# Antibody side chains at a loop site on PhiA

The target is PhiA, a cell wall protein from fungi of the family Mycosphaerellaceae. Its site is a cluster of loops, approached here by an antibody Fv made of VH and VL chains. All structures and binding effects below come from computer prediction, not from experiments.

Target sequence: MLLQTLLALTPLALASAIPQAPNTAIPTFGDRFGITATGPGITNIDLRAQAGRLYIGGPQTPHCENAARQDFATFVRYSDKTLYLFKYGPPPQQVWVDASGMGQGITGYANVDGNSTAPRNASWGAWEVDEGTGEVSFEGVGAKACPTGEEGRWSLWFSESEMPGWQSGCVDVGLRAYAAPARVACEYTTE

Starting design: VH: EVQLQQSGAELARPGASVKLSCKASGYTFTDYPIQWVKQRPGQGLEWIGAIYPKNDASRYIQNFKGKATLTADKSSSTAYMQLSSLASEDSAVYYCARSLDTDGDYIIAYWGQGTSVTVSS VL: DIVMTQSPASLSMAIGEKVTIRCITSTDVRDDLNWYQQKPGEPPKLLISEGDTLQPGVPSRFSSSGYGTDFVFTIENMLSEDVADYYCLQYYKEPTTFGGGTKLEIK

The predicted pose of the binder on its target:
Amino acid sequence: MLLQTLLALTPLALASAIPQAPNTAIPTFGDRFGITATGPGITNIDLRAQAGRLYIGGPQTPHCENAARQDFATFVRYSDKTLYLFKYGPPPQQVWVDASGMGQGITGYANVDGNSTAPRNASWGAWEVDEGTGEVSFEGVGAKACPTGEEGRWSLWFSESEMPGWQSGCVDVGLRAYAAPARVACEYTTE
Amino acid sequence: EVQLQQSGAELARPGASVKLSCKASGYTFTDYPIQWVKQRPGQGLEWIGAIYPKNDASRYIQNFKGKATLTADKSSSTAYMQLSSLASEDSAVYYCARSLDTDGDYIIAYWGQGTSVTVSS
Amino acid sequence: DIVMTQSPASLSMAIGEKVTIRCITSTDVRDDLNWYQQKPGEPPKLLISEGDTLQPGVPSRFSSSGYGTDFVFTIENMLSEDVADYYCLQYYKEPTTFGGGTKLEIK
Repeated sequence: MLLQTLLALTPLALASAIPQAPNTAIPTFGDRFGITATGPGITNIDLRAQAGRLYIGGPQTPHCENAARQDFATFVRYSDKTLYLFKYGPPPQQVWVDASGMGQGITGYANVDGNSTAPRNASWGAWEVDEGTGEVSFEGVGAKACPTGEEGRWSLWFSESEMPGWQSGCVDVGLRAYAAPARVACEYTTE
Repeated sequence: EVQLQQSGAELARPGASVKLSCKASGYTFTDYPIQWVKQRPGQGLEWIGAIYPKNDASRYIQNFKGKATLTADKSSSTAYMQLSSLASEDSAVYYCARSLDTDGDYIIAYWGQGTSVTVSS
Repeated sequence: DIVMTQSPASLSMAIGEKVTIRCITSTDVRDDLNWYQQKPGEPPKLLISEGDTLQPGVPSRFSSSGYGTDFVFTIENMLSEDVADYYCLQYYKEPTTFGGGTKLEIK
């Protein structure tokens, strides 16, 4: 009686913690997807969303469906070149880049609810995912990873500058979108 | 009460170097980039570059790469610009300036009084 | 680099007249455009930021409008104290660049 319930199920719990995409397909519009970054010292690390900013690696504390724990941010994009975090219900959480001299390519997200915390010069609708490679870019500009002072965590920037945001130690990264249809909706922190 | 006090006039010979100073007061020096601007007599304003004292990151317009070197001393709240290999076209007034706001704002708002550099053969 | 074409290069106006100065950018700068006034022997003074925002203490006879590549700076009812050089500056894209300036004189 006691043997039938316990032993076969626990080995599979490890699969839920592995950051492997079972589907490497390039997402299309409306698909749920993840984004990984690869560059010097950075190997296939998922983007995270925390406190209104996008990071490569490091912590996030979203509130997800079914109390799911996710060590990655999930996105959806649309044909008008907009990019959102995958969330049900209002307000939407839309991804922005401030490419002005003020923002220098700083990248974040904001609730779209009339009280946006986005910078005044934020751009919203210029996201592209290459149909052949899955490479993610903004206005044709590639991504950079900038040290945060925390090991294993970089801030995400879109800039041609070697020192976006006046930061030293930034490196070029390739961003790759991958379809993730099984991921659940989360509300990401804005503060 | 934000103040940028620049060093006095410089007279130099061709081929020499000069080092201009910009002492900041009335705010937290490391929180704002210091920008540098050139103005030749009877001519307009030309942006040279900027330095962020927090981490010594610097940026230059292409024409001033190799001509100007920007540094900062946090302990004295002073920014410096060194001009090398001076020529007659380097004769100008040089301004240091600070942005209006801490939020990564490039709105140049607070200006030093300017330092005159004269290069004479 | 973004080229800033400022016109006219010089302008003579009578007291009470309307002053119009234009700044044309070679590429889109959104509203990341400032206007500066510079009097002889003085550093430039920021008058207008973000395309149309008057700085504290700047008289309301100063204004600016525009977005993208075409900006117009206006002084309504010119006064003798407005005699100065005027510059536009874009800060949308590095390197930050100035217009060539407009010298304003009394007729």

The site spans target residues S100 to Q104, R120 to S123 and S161 to S168. Numbering runs sequentially along each chain, without an antibody numbering scheme. Binder residues are marked VH or VL, and unmarked residues belong to the target. Each step is compared with the working design, the best so far.

## Step 1: VL Y92F

Is the VL Y92F variant predicted to bind more strongly or more weakly?

Result: Neither, it is about on par. In CDR-L3, both rings rest against S100, and both residues keep a backbone-to-backbone hydrogen bond with G101. The hydroxyl appears dispensable. Tyrosine stays.

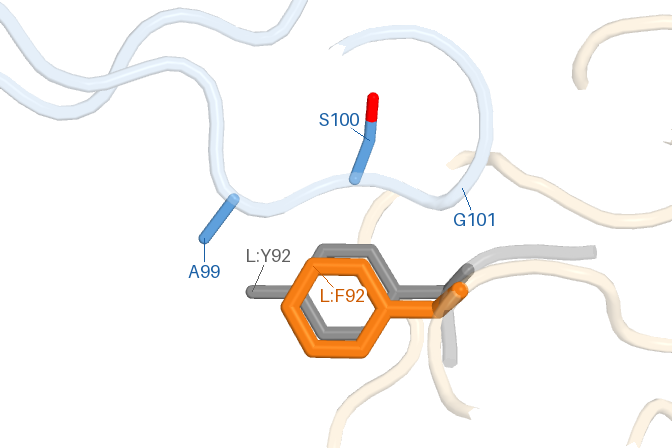
VL Y92F near target S100 and G101, with the old side chain gray, the new one orange and target residues blue. Here and below, any dashes link polar atoms that lie close in one sampled model; some don't hold up in repeat predictions, and the text doesn't count them.

## Step 2: VL E50Y

Which way does VL E50Y move predicted binding?

Result: Upward. The CDR-L2 glutamate lies against R120 and forms a salt bridge with it. Tyrosine gives up the charge pairing but still meets R120 and also reaches M102. An aromatic face suits both arginine and methionine, which may outweigh the lost bridge. The swap is kept.

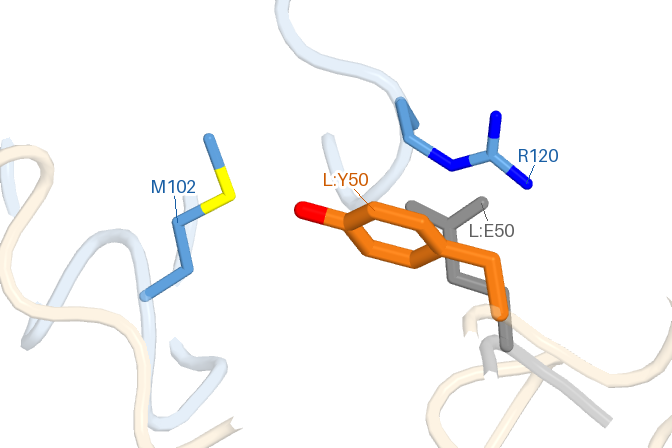
VL E50Y with target M102 and R120.

## Step 3: VH Y106R

Does VH Y106R weaken predicted binding?

Result: Yes, it does. The CDR-H3 tyrosine sits against G101, whereas arginine only grazes G101 and Q104. Elsewhere, VL D31 gains a hydrogen bond to N121, and VL R30 loses one to that residue's backbone. A flexible, charged chain probably covers the glycine less well than tyrosine, which stays.

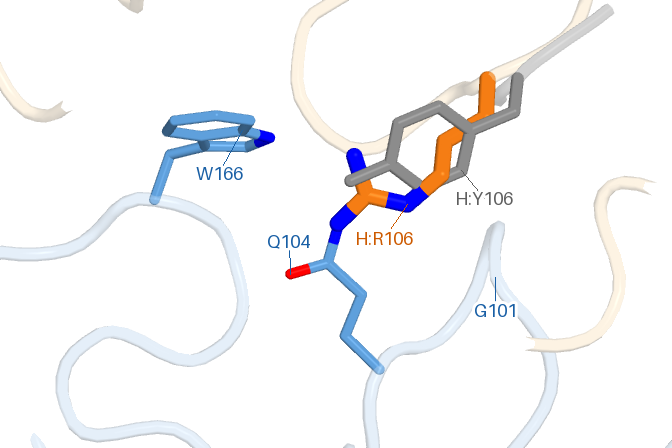
VH Y106R with target G101, Q104 and W166.

## Step 4: VL Y92D

Is VL Y92D a predicted improvement?

Result: No, it is a setback. The model cannot place this variant with confidence, so its contacts are unknown. Since phenylalanine is tolerated, a small, charged side chain may be a poor substitute for a ring beside S100. The swap is dropped.

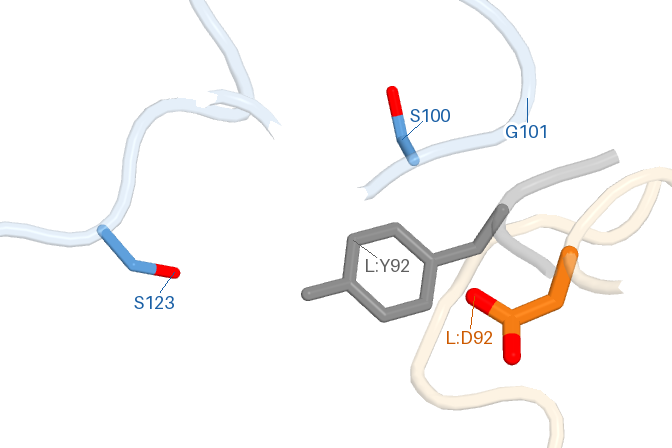
VL Y92D with target S100, G101 and S123.

## Step 5: VH A50W

Should VH A50W make a stronger or weaker binder?

Result: Much weaker, by prediction. This CDR-H2 alanine touches W166, and the tryptophan variant yields no reliable binding arrangement. Plausibly, the large ring takes up room that the target's own tryptophan needs. Alanine stays.

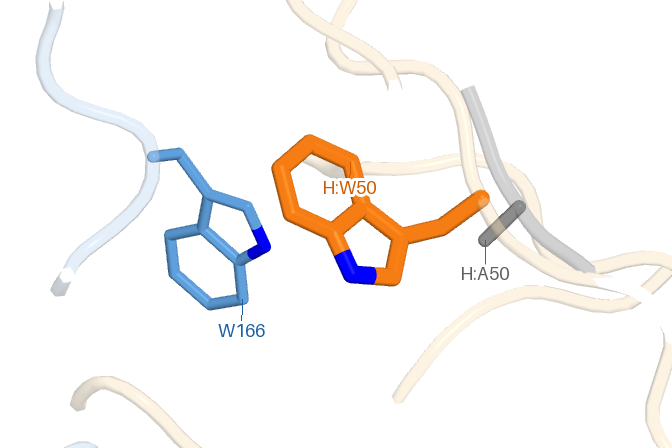
VH A50W with target W166.

## Step 6: VL Y50D

In which direction does VL Y50D shift computed binding?

Result: Downward. Aspartate contacts R120 and restores a salt bridge, but loses M102. A new hydrogen bond from the VH G104 backbone to Q104 does not compensate. Tyrosine now outperforms both acids, suggesting that a broad surface matters more than charge here, and it stays.

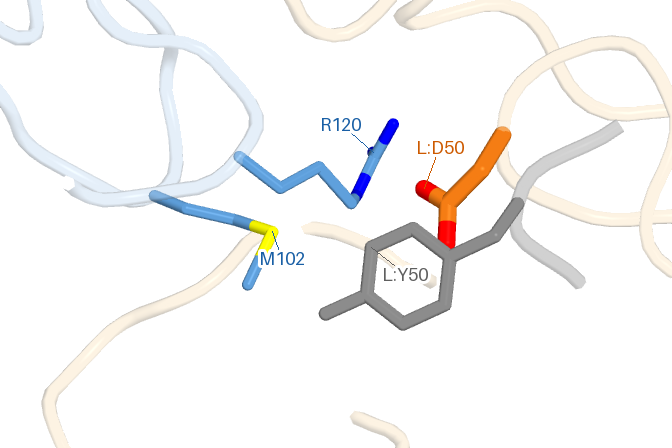
VL Y50D with target M102 and R120.

## Step 7: VH P33L

Is VH P33L expected to weaken binding?

Result: No, it strengthens predicted binding. Both proline and leucine meet W166 from CDR-H1, and VH I107 now settles against M102. The longer nonpolar side chain may fit the tryptophan more closely, or removing proline may let the loops adjust. The swap is kept.

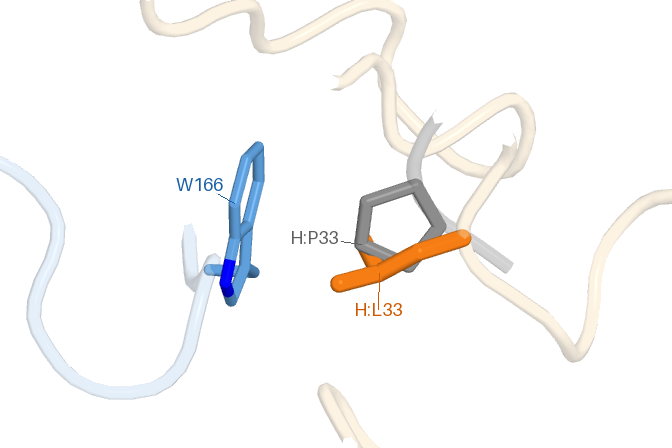
VH P33L with target W166.

## Step 8: VL D32N

Does VL D32N improve on the working design?

Result: Yes, it is a predicted improvement. The CDR-L1 aspartate pairs with R120 and hydrogen bonds to N121. Asparagine keeps only the hydrogen bond, while VL R30 gains one to the A122 backbone. With VL D31 next door, a second negative charge may be unnecessary, and a neutral amide is cheaper to bury. The swap is kept.

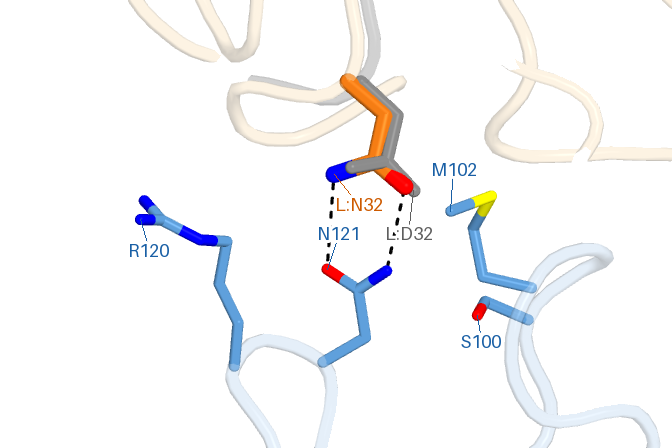
VL D32N with target M102, R120 and N121.

## Step 9: VH Y52L and VL Y50E

Do VH Y52L and VL Y50E together give stronger or weaker predicted binding?

Result: Far weaker. The CDR-H2 leucine contacts W166 as tyrosine does, and glutamate adds a salt bridge to the R120 contact. However, VL R30 loses its bond to A122, and VL Y92 loses touch with N121. Earlier steps make the glutamate a suspect, but this pair cannot separate the effects. Neither swap is kept.

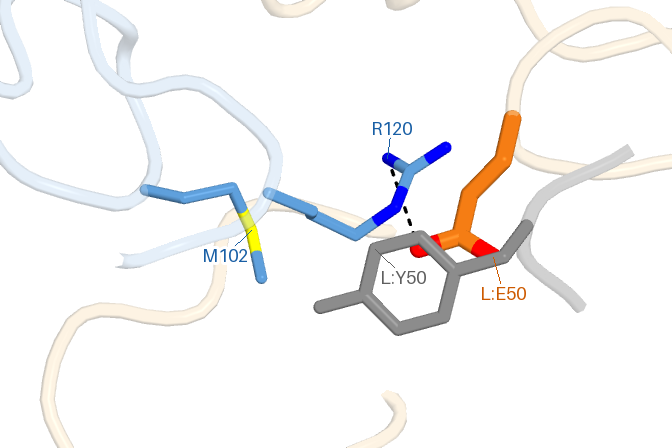
The VL Y50E swap with target M102 and R120.

## Step 10: VH I107T

Which way does modelled binding go with VH I107T?

Result: It declines. Isoleucine in CDR-H3 presses against M102, while the shorter, more polar threonine hardly reaches it. The methionine seems to need a nonpolar partner of sufficient length. Isoleucine stays.

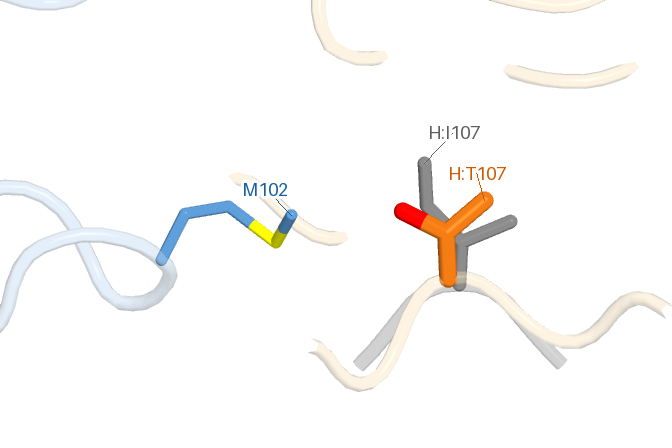
VH I107T with target M102.

## Step 11: VH R59M

Does VH R59M cost any predicted binding?

Result: Yes, it does. The CDR-H2 arginine lies along W166 and hydrogen bonds to Q104 and the M163 backbone. Methionine preserves the W166 contact but cannot donate those bonds, which likely explains the loss. Arginine stays.

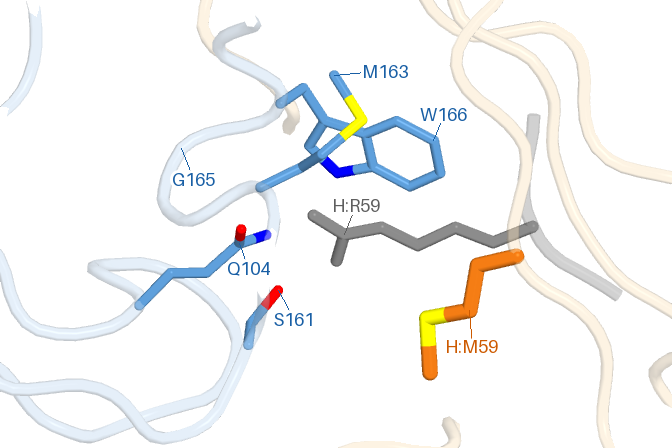
VH R59M with target Q104, M163 and W166.

## Step 12: VL Y92W

Is VL Y92W an advance in predicted binding?

Result: No, it is about level. Tryptophan retains the contacts with S100 and N121 and the backbone bond to G101, although VH Y106 loses contact with W166. This position seems to accept various aromatic rings without rewarding extra size. Tyrosine stays.

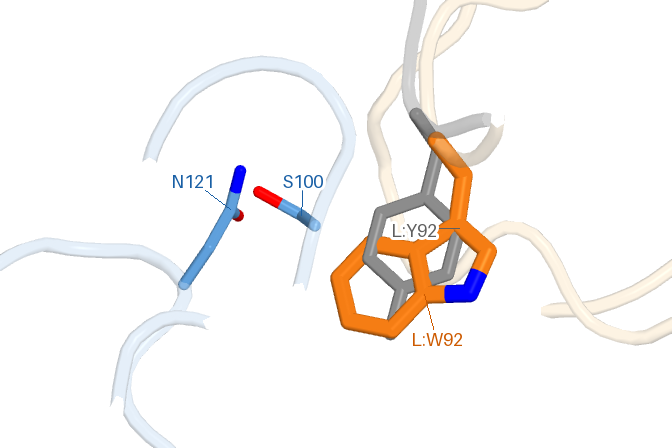
VL Y92W with target S100 and N121.

## Step 13: VH Y106H and VL Y50H

Is the variant with VH Y106H and VL Y50H modelled as stronger or weaker?

Result: Much weaker. VH H106 still touches G101 and hydrogen bonds to its backbone, to Q104 and to W166, but loses tyrosine's packing against W166. VL H50 still meets R120. Smaller, more polar rings may cover these surfaces less well despite the added bonds, though neither swap is tested alone. Both tyrosines stay.

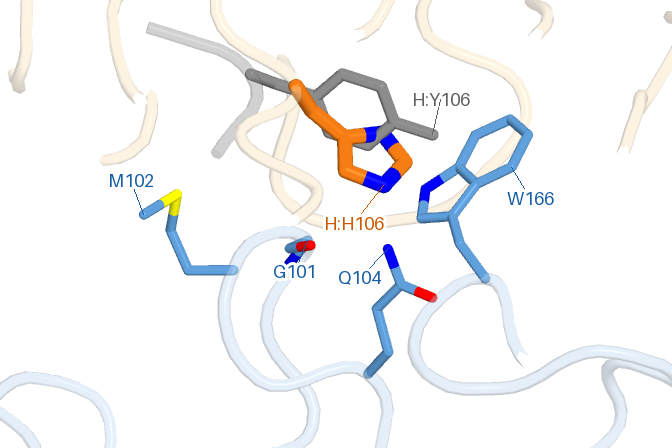
The VH Y106H swap with target G101, Q104 and W166.

## Step 14: VL D31L

In which direction does VL D31L take predicted binding?

Result: Sharply downward. The CDR-L1 aspartate forms a salt bridge with R120, whereas leucine merely brushes N121. VL R30 loses its bonds to the N121 and A122 backbones, and VL Y92 slips off N121.

New contacts do not make up for this: VL R30 pairs with E139, VL Y50 meets N121, and the VH G104 backbone bonds to Q104. With the acids at VL 32 and VL 50 gone, this aspartate probably anchors the R120 loop. It stays.

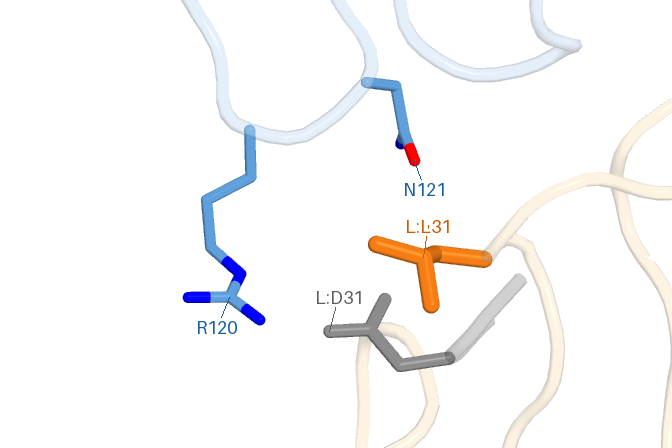
VL D31L with target R120 and N121.

## Step 15: VH Y52L and VH S58T

Do VH Y52L and VH S58T together weaken computed binding?

Result: No, they strengthen it. In CDR-H2, leucine takes over tyrosine's contact with W166, and threonine, like serine, only skims that residue. The contacts do not explain the gain, and neither swap can be credited alone. Leucine is evidently acceptable in this setting, which adds to the suspicion on VL Y50E in step 9. Both swaps are kept.

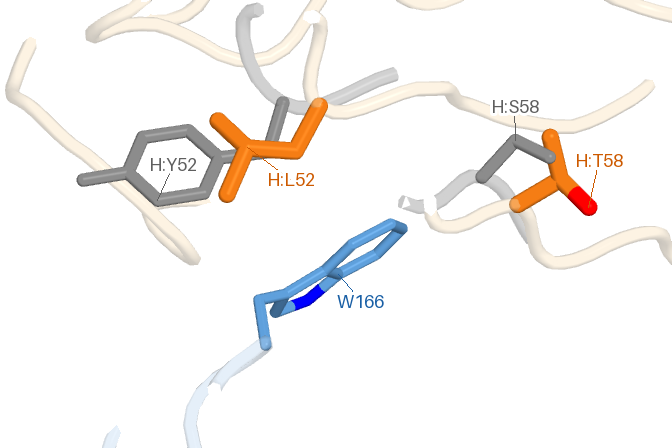
VH Y52L and VH S58T with target W166.

## Step 16: VH D105I and VL Y50E

Are VH D105I and VL Y50E together a predicted improvement?

Result: No, they are a large setback. The CDR-H3 aspartate has only slight contact with M102, and isoleucine makes only glancing contacts with G101, M102, Q104 and W166. Glutamate again bridges to R120. VH Y106 gains a hydrogen bond to W166, but VL R30 again loses its bond to A122. This fits the poor showing of acids at VL 50, although the isoleucine may contribute. Neither swap is kept.

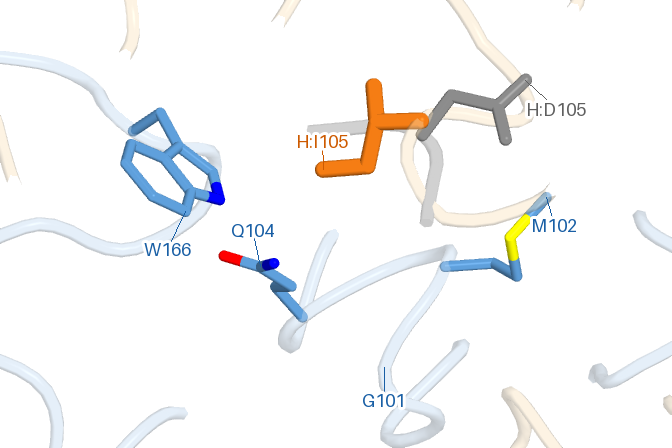
The VH D105I swap with target G101, M102, Q104 and W166.

## The final design

The best design carries VH P33L, VH Y52L, VH S58T, VL D32N and VL E50Y. It is predicted to bind far better than the start, and its interface is modelled with confidence.

Final sequence: VH: EVQLQQSGAELARPGASVKLSCKASGYTFTDYLIQWVKQRPGQGLEWIGAILPKNDATRYIQNFKGKATLTADKSSSTAYMQLSSLASEDSAVYYCARSLDTDGDYIIAYWGQGTSVTVSS VL: DIVMTQSPASLSMAIGEKVTIRCITSTDVRDNLNWYQQKPGEPPKLLISYGDTLQPGVPSRFSSSGYGTDFVFTIENMLSEDVADYYCLQYYKEPTTFGGGTKLEIK

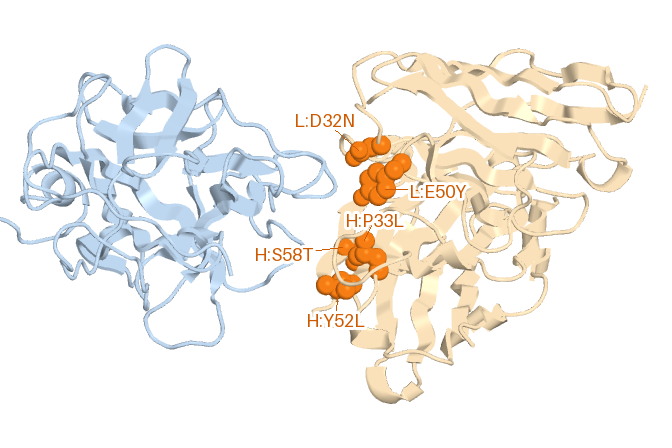
The final complex, with the target pale blue, the binder pale orange and side chains that differ from the start as orange spheres.

## What this target wants

Around W166, the predictions favor nonpolar packing from VH L33, VH A50, VH L52 (supported only together with VH T58) and VH A57. Polar bonds complete this patch: VH N55 reaches the W166 backbone, and VH R59 reaches Q104 and the M163 backbone.

Along S100 to M102, they favor tyrosine at VH 106, isoleucine at VH 107 and an aromatic ring at VL 92. VL Y91 also contacts M102 but is untested.

At R120 to S123, they favor an acid at VL 31, a neutral amide at VL 32 and tyrosine at VL 50, with VL R30 supplying hydrogen bonds along the loop.

The predictions argue against tryptophan at VH 50, arginine at VH 106, acids at VL 50 or VL 92, a short polar residue at VH 107, and nonpolar replacements for VH R59 or VL D31. An extra salt bridge or hydrogen bond is no guarantee of better predicted binding, especially when it comes at the expense of a well-placed ring.